Biochemist: The target is a desulfoferrodoxin family protein from Eubacteriales.

Target sequence: MLHTQFYVCPVCGNVIYAAGEGAFNCCGISLPPLQPEEPDEAHFMHLELVDGERYVRIAHPMTKSHYISFFACVTSDRVILTKLYPEQNPEVCLPMRGHGWIYAYCNQHGLFRVHV

Starting minibinder: QGFDYTVPADASRPRIVVHVPDTDEPVYYSVRDERGRELRPSEVSQTWDPATNRVEIDLSRARLRPGARLRVRRVQ

Modelled complex:
């Protein structure tokens, strides 16, 4: 499992990730590493295997002020991140094969993850 | 567009990855120290991967002290 930390600028939306520790500043703001939590009911991740890849969906608003901003997967050898934008469907097909973590970031409620 | 990066106390320098939306032109970042000197290709390497919408910035070959601050800015 790659050790990965995610950072998001609340002003410009810049998305950064890195293995290990570091200090990032963006738009005059010191960015804390996002701390993942188990999903609550509002951020429950519906998962399905589709042709050996992971399809992920959350029943969640996708408005300009409240949306799922990205999904990511982290395995032993890769990190794949898909950025989403308001008015898109809150879903992704991640080319993730095998075990690892799936992350979802809500711009208002933070980072969530599940193990698969 | 960009950010600042500060080298951690243990001096570890992970690869930094920045998400970059779809674009039809290559994306690169200038990396400058606190005095404004641009780090040379022998100090910083970067890989633009449009298939995964990212730029990897590798600082492992740079001689950076803990607490060193770098300015990372998208070129154009």
């Amino acid at each position: 499992m790659l050790h990965t930390q995610f950072y998001v600028c609340p002003v410009c939306g810049n998305v950064i990730y890195a293995a290990g520790e570091g200090a990032f500043n963006c738009c005059g703001i010191s960015l804390p590493p996002l701390q993942p939590e188990e999903p609550d009911e509002a951020h429950f991740m519906h998962l399905e295997l589709v042709d050996g890849e992971r399809y992920v969906r959350i029943a969640h608003p996708m408005t300009k002020s409240h949306y799922i901003s990205f999904f990511a997967c982290v395995t032993s050898d890769r990190v794949i991140l898909t950025k989403l934008y308001p008015e898109q469907n809150p879903e992704v097909c991640l080319p993730m094969r095998g075990h690892g973590w799936i992350y979802a970031y809500c711009n208002q409620h933070g980072l969530f993850r599940v193990h698969v | 567009q960009g950010f600042d990066y500060t080298v951690p106390a243990d001096a570890s320098r992970p690869r930094i990855v920045v998400h970059v939306p779809d674009t039809d032109e290559p994306v690169y970042y200038s990396v400058r120290d606190e005095r404004g000197r641009e780090l040379r290709p022998s100090e910083v390497s970067q890989t633009w991967d449009p298939a995964t919408n990212r730029v990897e910035i590798d600082l492992s070959r740079a001689r950076l002290r803990p607490g060193a601050r770098l300015r990372v800015r998208r070129v154009q």

Structural biologist: Every structure and binding outcome here is a computed prediction, not an assay measurement.

Biochemist: The first step is V17I/V18I. Binder Val17 packs against target Tyr17 and shares a backbone hydrogen bond with it, while Val18 grazes target Asn14 and Val15. What happens to binding?

Structural biologist: Predicted binding decreases, so the starting design stays. Ile17 keeps the same contacts, and Ile18 only grazes target Val15. Binder Asp10 also comes near target Glu21, and those like charges may repel.

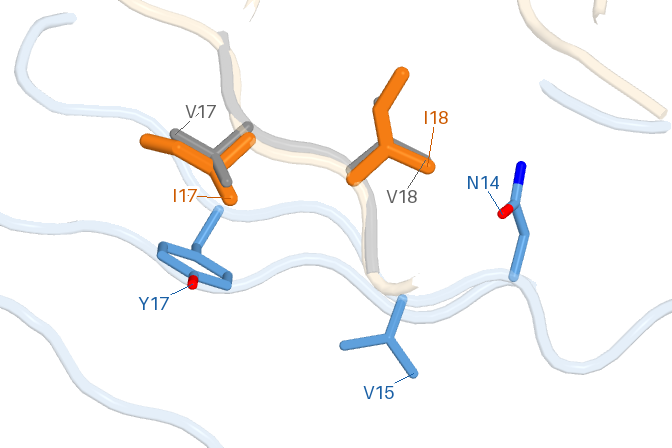
V17I/V18I beside target Asn14, Val15 and Tyr17, with old side chains gray, new ones orange and target residues blue. Dashes in these pictures mark polar contacts in a single prediction; some don't hold up in repeat predictions, and the text doesn't count them.

Biochemist: Binder Tyr5 rests on target Gly22 and Phe24, and Arg15 brushes target Tyr17, Ala18 and Ala19. What does Y5L/R15A do to affinity?

Structural biologist: It sharply reduces predicted affinity. The binder can no longer be placed with confidence, so there are no new contacts to interpret. Losing an aromatic ring beside target Phe24 could matter, but so could losing the arginine.

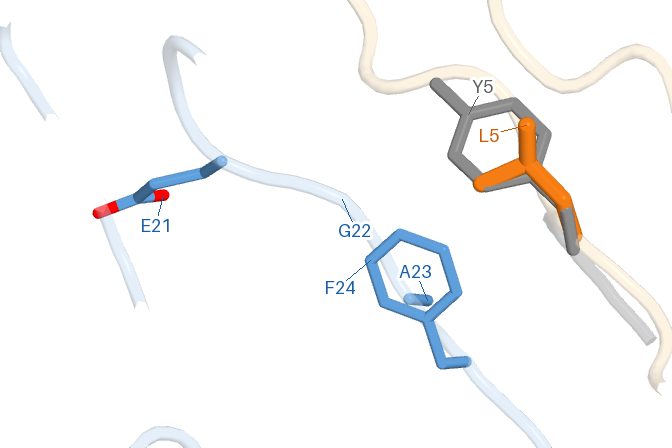
Y5L with target Glu21, Gly22, Ala23 and Phe24.

Biochemist: Y5W/T52E changes that same tyrosine, along with binder Thr52, a loop residue just reaching target Leu81. Briefly, how does binding change?

Structural biologist: It gets a large predicted boost, making this the best design so far. Trp5 packs on target Phe24, and Glu52 lightly touches target Leu81, Thr82 and Lys83. Binder Thr6 now packs on target Ala23, and Val18 on target Asn14 and Ile16. The broader ring may seat the strands better, and the acid may suit the nearby lysine, but their contributions can't be separated.

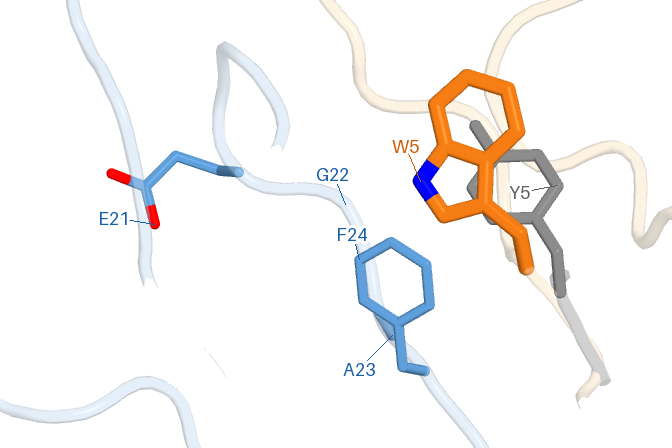
Y5W with target Glu21, Gly22, Ala23 and Phe24.

Biochemist: Building on that, is V17A/V20A a gain-of-binding variant? Binder Val17 pairs with target Tyr17, and Val20 skims target Asn14.

Structural biologist: No, it is predicted to lose a great deal. Ala17 keeps its contacts, but Ala20 has no steady partner, and the packing just gained by binder Thr6 and Val18 disappears. New contacts, including a salt bridge from binder Glu52 to target Arg78, don't compensate. Alanine favors strands less than valine, so the binder's strand may be less well supported.

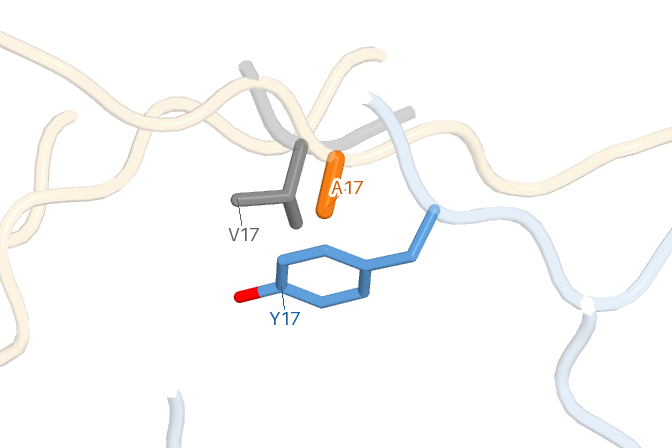
V17A with target Tyr17.

Biochemist: How does E52M alone alter the interaction? Binder Glu52 has only those light contacts with target Leu81, Thr82 and Lys83.

Structural biologist: The modelled interaction is greatly diminished. Met52 packs on target Ile80, but the pose shifts, and binder Thr6, Val18 and Pro21 lose their packing on target Ala23, Asn14 and Gly13, respectively. A hydrophobic side chain here may draw the binder out of position.

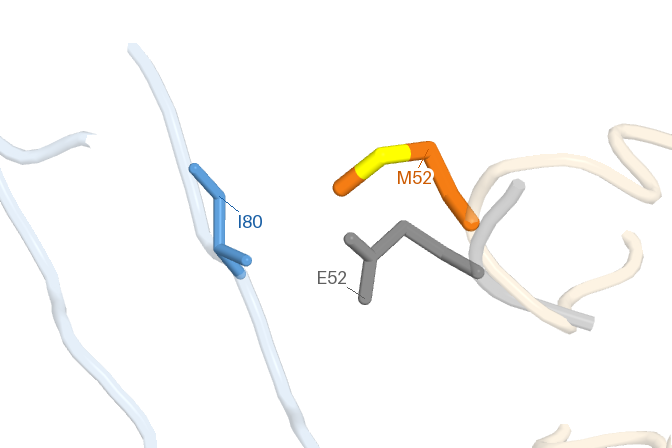
E52M near target Ile80, with the old binder laid onto the new pose.

Biochemist: Suppose we introduce W5M/T6V. Binder Trp5 lies on target Phe24, and Thr6 has packing and a backbone hydrogen bond with target Ala23. What happens?

Structural biologist: Computed binding decreases, so we keep the Y5W/T52E design. Both replacements retain those partners, leaving the loss unexplained by contacts. Flexible methionine may cover the target's phenylalanine less well than a flat ring does.

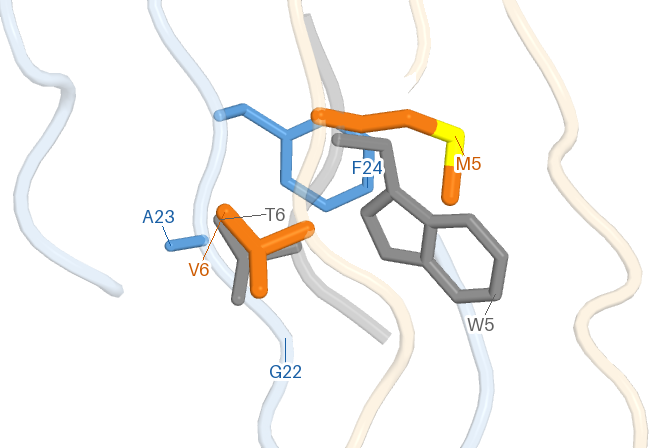
W5M/T6V with target Gly22, Ala23 and Phe24.

Biochemist: Binder Pro8 sits in a loop against target Gly20, Glu21 and Gly22, and Glu52 is beside target residues 81 to 83. What does P8N/E52F do to affinity?

Structural biologist: It lowers the predicted affinity. Asn8 gains a backbone hydrogen bond with target Glu21 but stops packing on Gly20, while Phe52 only grazes target Leu81 and Thr82. Binder Trp5 makes extra contacts, yet Thr6 loses its packing and Arg54 its hydrogen bond to target Tyr17. Either mutation could be responsible.

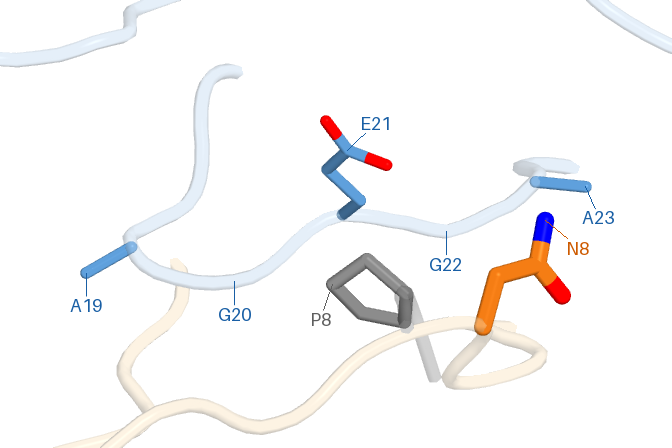
P8N with target residues Ala19 through Ala23.

Biochemist: And how does P8G alone, replacing that proline against the target's Gly20 to Gly22 loop, change binding?

Structural biologist: It erodes predicted binding. Gly8 also forms the backbone hydrogen bond with target Glu21, but the packing at this position goes, as does binder Thr6's on target Ala23. Proline's shape and rigidity seem worth more than the extra bond.

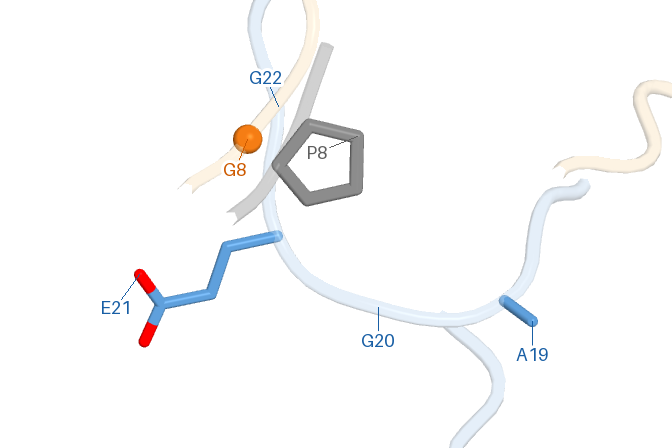
P8G with target Ala19, Gly20, Glu21 and Gly22.

Biochemist: Does V17I/H19L count as a gain? Binder Val17 lies on target Tyr17. His19 has a backbone hydrogen bond with target Val15 and packs on target Leu81 and Lys83.

Structural biologist: No, the predicted loss is large. Ile17 keeps its contacts and Leu19 keeps the backbone bond, but Leu19 trades target Lys83 for packing on Val15. Binder Thr6 again loses its packing. Histidine may suit this partly polar patch better, though Ile17 appears in both this loss and the first step's.

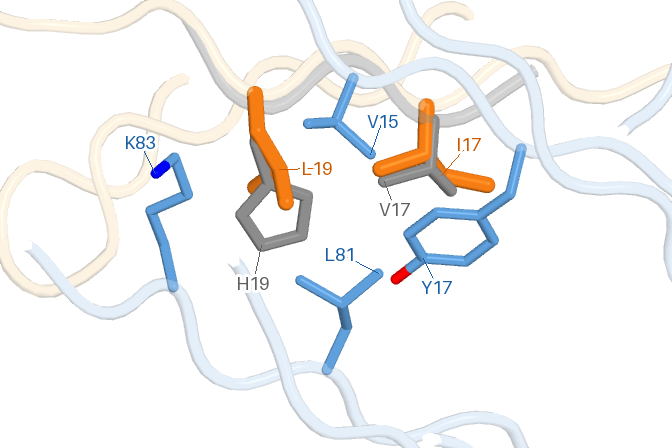
V17I/H19L with target Val15, Tyr17, Leu81 and Lys83.

Biochemist: Binder Asp22, in a loop, only just reaches target Tyr85. How does D22P alter the interaction?

Structural biologist: The interaction is predicted to be enhanced, and D22P joins Y5W/T52E in the best design so far. Pro22 packs on target Tyr85. Proline rings sit well on aromatic faces, and this one may also stiffen the loop after binder Pro21.

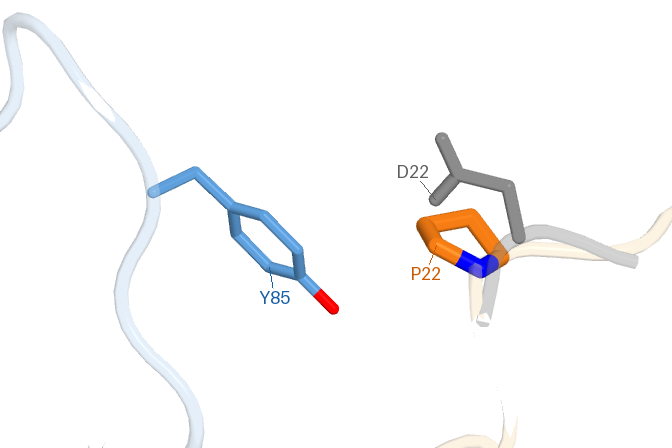
D22P with target Tyr85.

Biochemist: Say we add F3L/R54K. Binder Phe3 packs on target Ile16, Phe24 and Cys26, and Arg54 hydrogen-bonds to target Tyr17. What happens to binding?

Structural biologist: It decreases in the prediction. Lys54 finds no steady partner. In a shifted pose, Leu3 keeps target Ile16 and Phe24 but exchanges Cys26 for Tyr7, Gly22 and Ala23, and binder Thr6 and Pro21 lose packing. Lysine may lack the reach for arginine's hydrogen bond, though the leucine could contribute too.

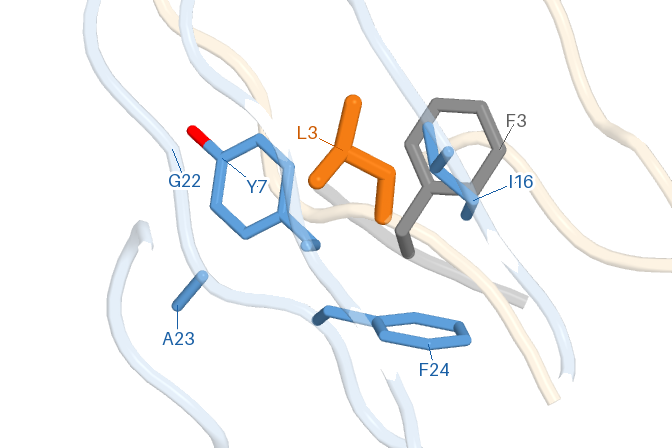
F3L with target Tyr7, Ile16, Gly22, Ala23 and Phe24, with the old binder laid onto the new pose.

Biochemist: Binder Glu25 is a loop residue with no lasting target contact. What does E25R do to affinity?

Structural biologist: It leaves predicted affinity about the same and isn't kept. Arg25 has no steady partner either, which probably explains why reversing the charge matters so little.

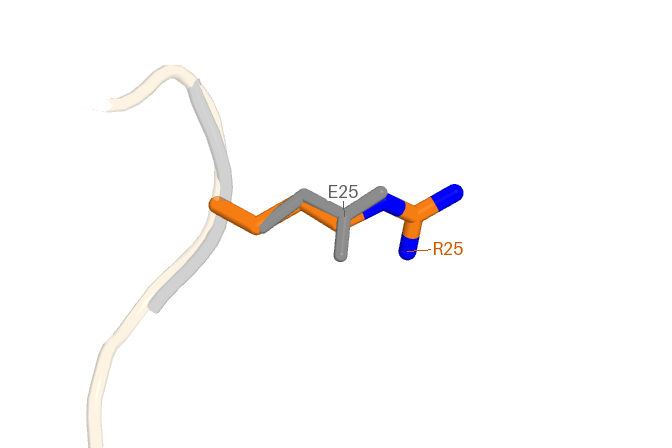
E25R, with no target residue close enough to draw.

Biochemist: How does E52D/R69M change binding? Binder Glu52 now brushes target Leu81 and Thr82, and Arg69 brushes target Asn25.

Structural biologist: It leaves computed binding essentially as is, so neither mutation carries forward. Both positions lose their faint contacts. Given the losses with methionine and phenylalanine, position 52 may need an acidic or polar character more than a particular contact.

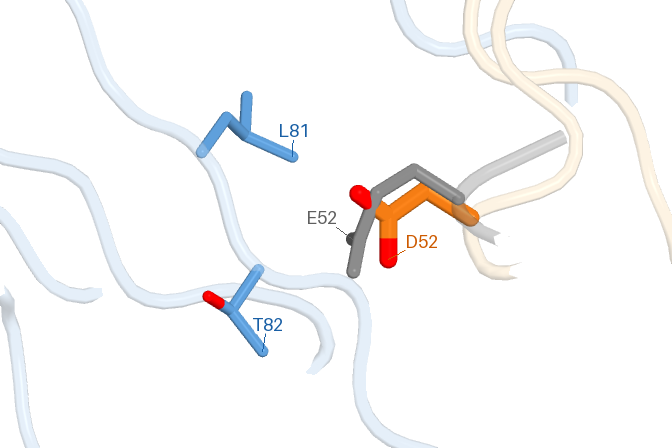
E52D with target Leu81 and Thr82.

Biochemist: Is T6S/R15Q a gain? Binder Thr6 pairs with target Ala23, and Arg15 skims target Tyr17, Ala18 and Ala19.

Structural biologist: No, it is predicted to be roughly neutral and isn't adopted. Ser6 and Gln15 preserve those contacts. The bond at position 6 uses the backbone, which serine supplies equally well, and the charge at 15 seems dispensable.

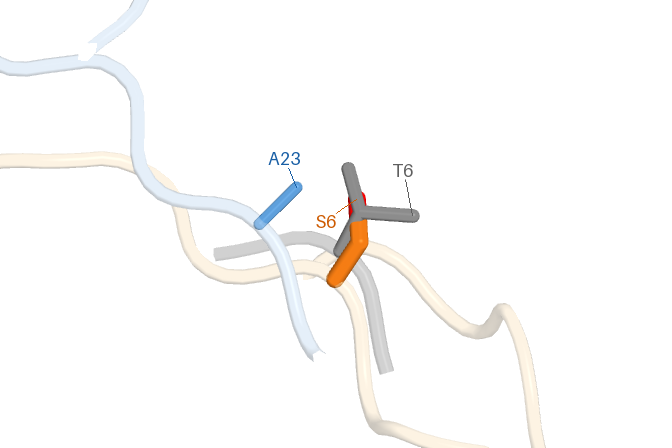
T6S with target Ala23.

Biochemist: How does F3I/T6V alter the interaction? Binder Phe3 covers target Ile16, Phe24 and Cys26, and Thr6 faces target Ala23.

Structural biologist: The modelled interaction is about unaltered, so the best design so far stands. Ile3 and Val6 keep the same partners, while binder Gly2 adds a backbone hydrogen bond with target Cys27 and His19 packs on target Lys83. Position 3 apparently needn't be aromatic. Tolerance of Val6 also points toward Met5 as the cause of the W5M/T6V loss.

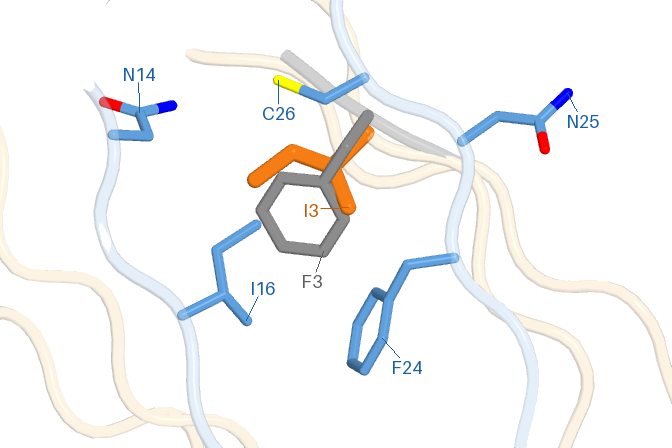
F3I with target Asn14, Ile16, Phe24, Asn25 and Cys26.

Biochemist: What if we introduce W5Y/R69V? Binder Trp5 packs on target Phe24, and Arg69 grazes target Asn25.

Structural biologist: Predicted binding decreases. Tyr5 touches target Gly22 and Phe24, and Val69 has no steady contact. Binder Pro14 and His19 gain packing, but Thr6 and Val18 lose what arrived with Y5W/T52E. That suggests tryptophan helps seat both strands, although Val69 may play a part.

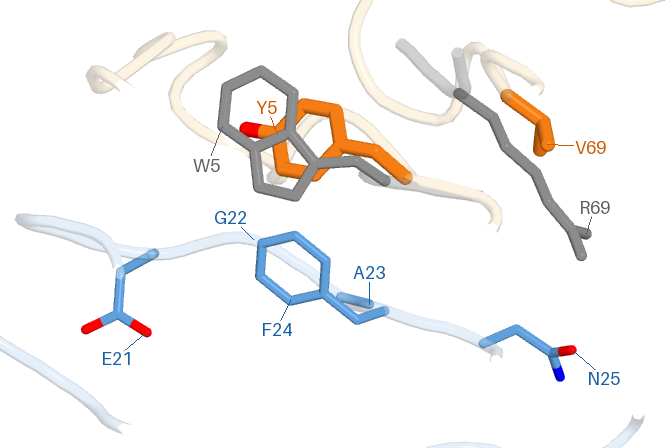
W5Y/R69V with target residues Glu21 through Asn25.

Biochemist: Binder Tyr28 is in a strand and Leu64 in a loop, neither in steady contact with the target. What does Y28R/L64P do to affinity?

Structural biologist: It raises predicted affinity, and both mutations are kept. Neither new residue has a steady target partner, so contacts don't explain the gain. An effect on the binder's own fold is possible.

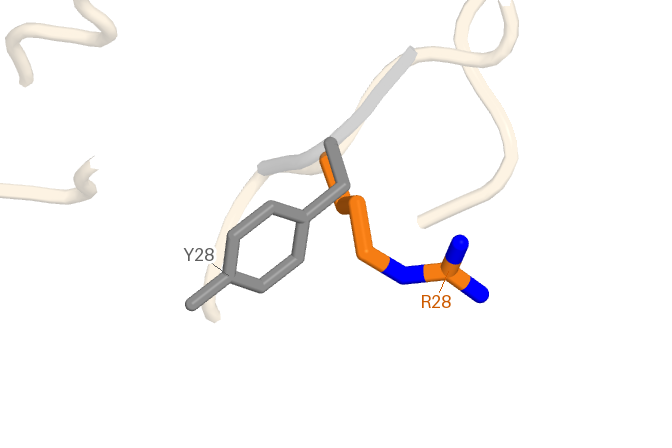
Y28R, with no target residue close enough to draw.

Biochemist: Which design is best overall?

Structural biologist: The one carrying Y5W/D22P/Y28R/T52E/L64P. It has a confidently modelled interface and is predicted to bind far better than the start.

Final sequence: QGFDWTVPADASRPRIVVHVPPTDEPVRYSVRDERGRELRPSEVSQTWDPAENRVEIDLSRARPRPGARLRVRRVQ

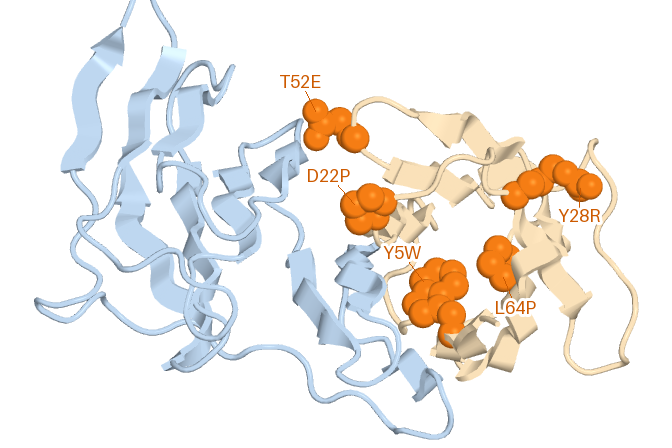
The final complex, with the target pale blue, the binder pale orange and side chains differing from the start as orange spheres.

Biochemist: So what does this target want from a binder?

Structural biologist: The predictions favor two strands paired with the target's backbone: binder Asp4 and Thr6 with target Asn25 and Ala23, and binder Val17 and His19 with target Tyr17 and Val15. Hydrophobic side chains at binder positions 3, 5 and 16 cover target Phe24, with phenylalanine or isoleucine at 3 and preferably tryptophan at 5. Binder Val18 packs on target Asn14 and Ile16, and position 6 accepts threonine, serine or valine.

Around that core, they favor binder prolines at 8, 21 and 22, against the target's Gly20 to Gly22 loop, Gly13 and Tyr85, respectively. They also favor keeping binder His19 beside target Leu81, Arg54 bonded to target Tyr17, and an acidic residue at 52.

They argue against hydrophobic residues at binder position 52 and against giving up Pro8 for a backbone bond. Smaller side chains at 5 and changes to the valines at 17, 18 and 20 also look unfavorable, though that evidence comes only from paired mutations.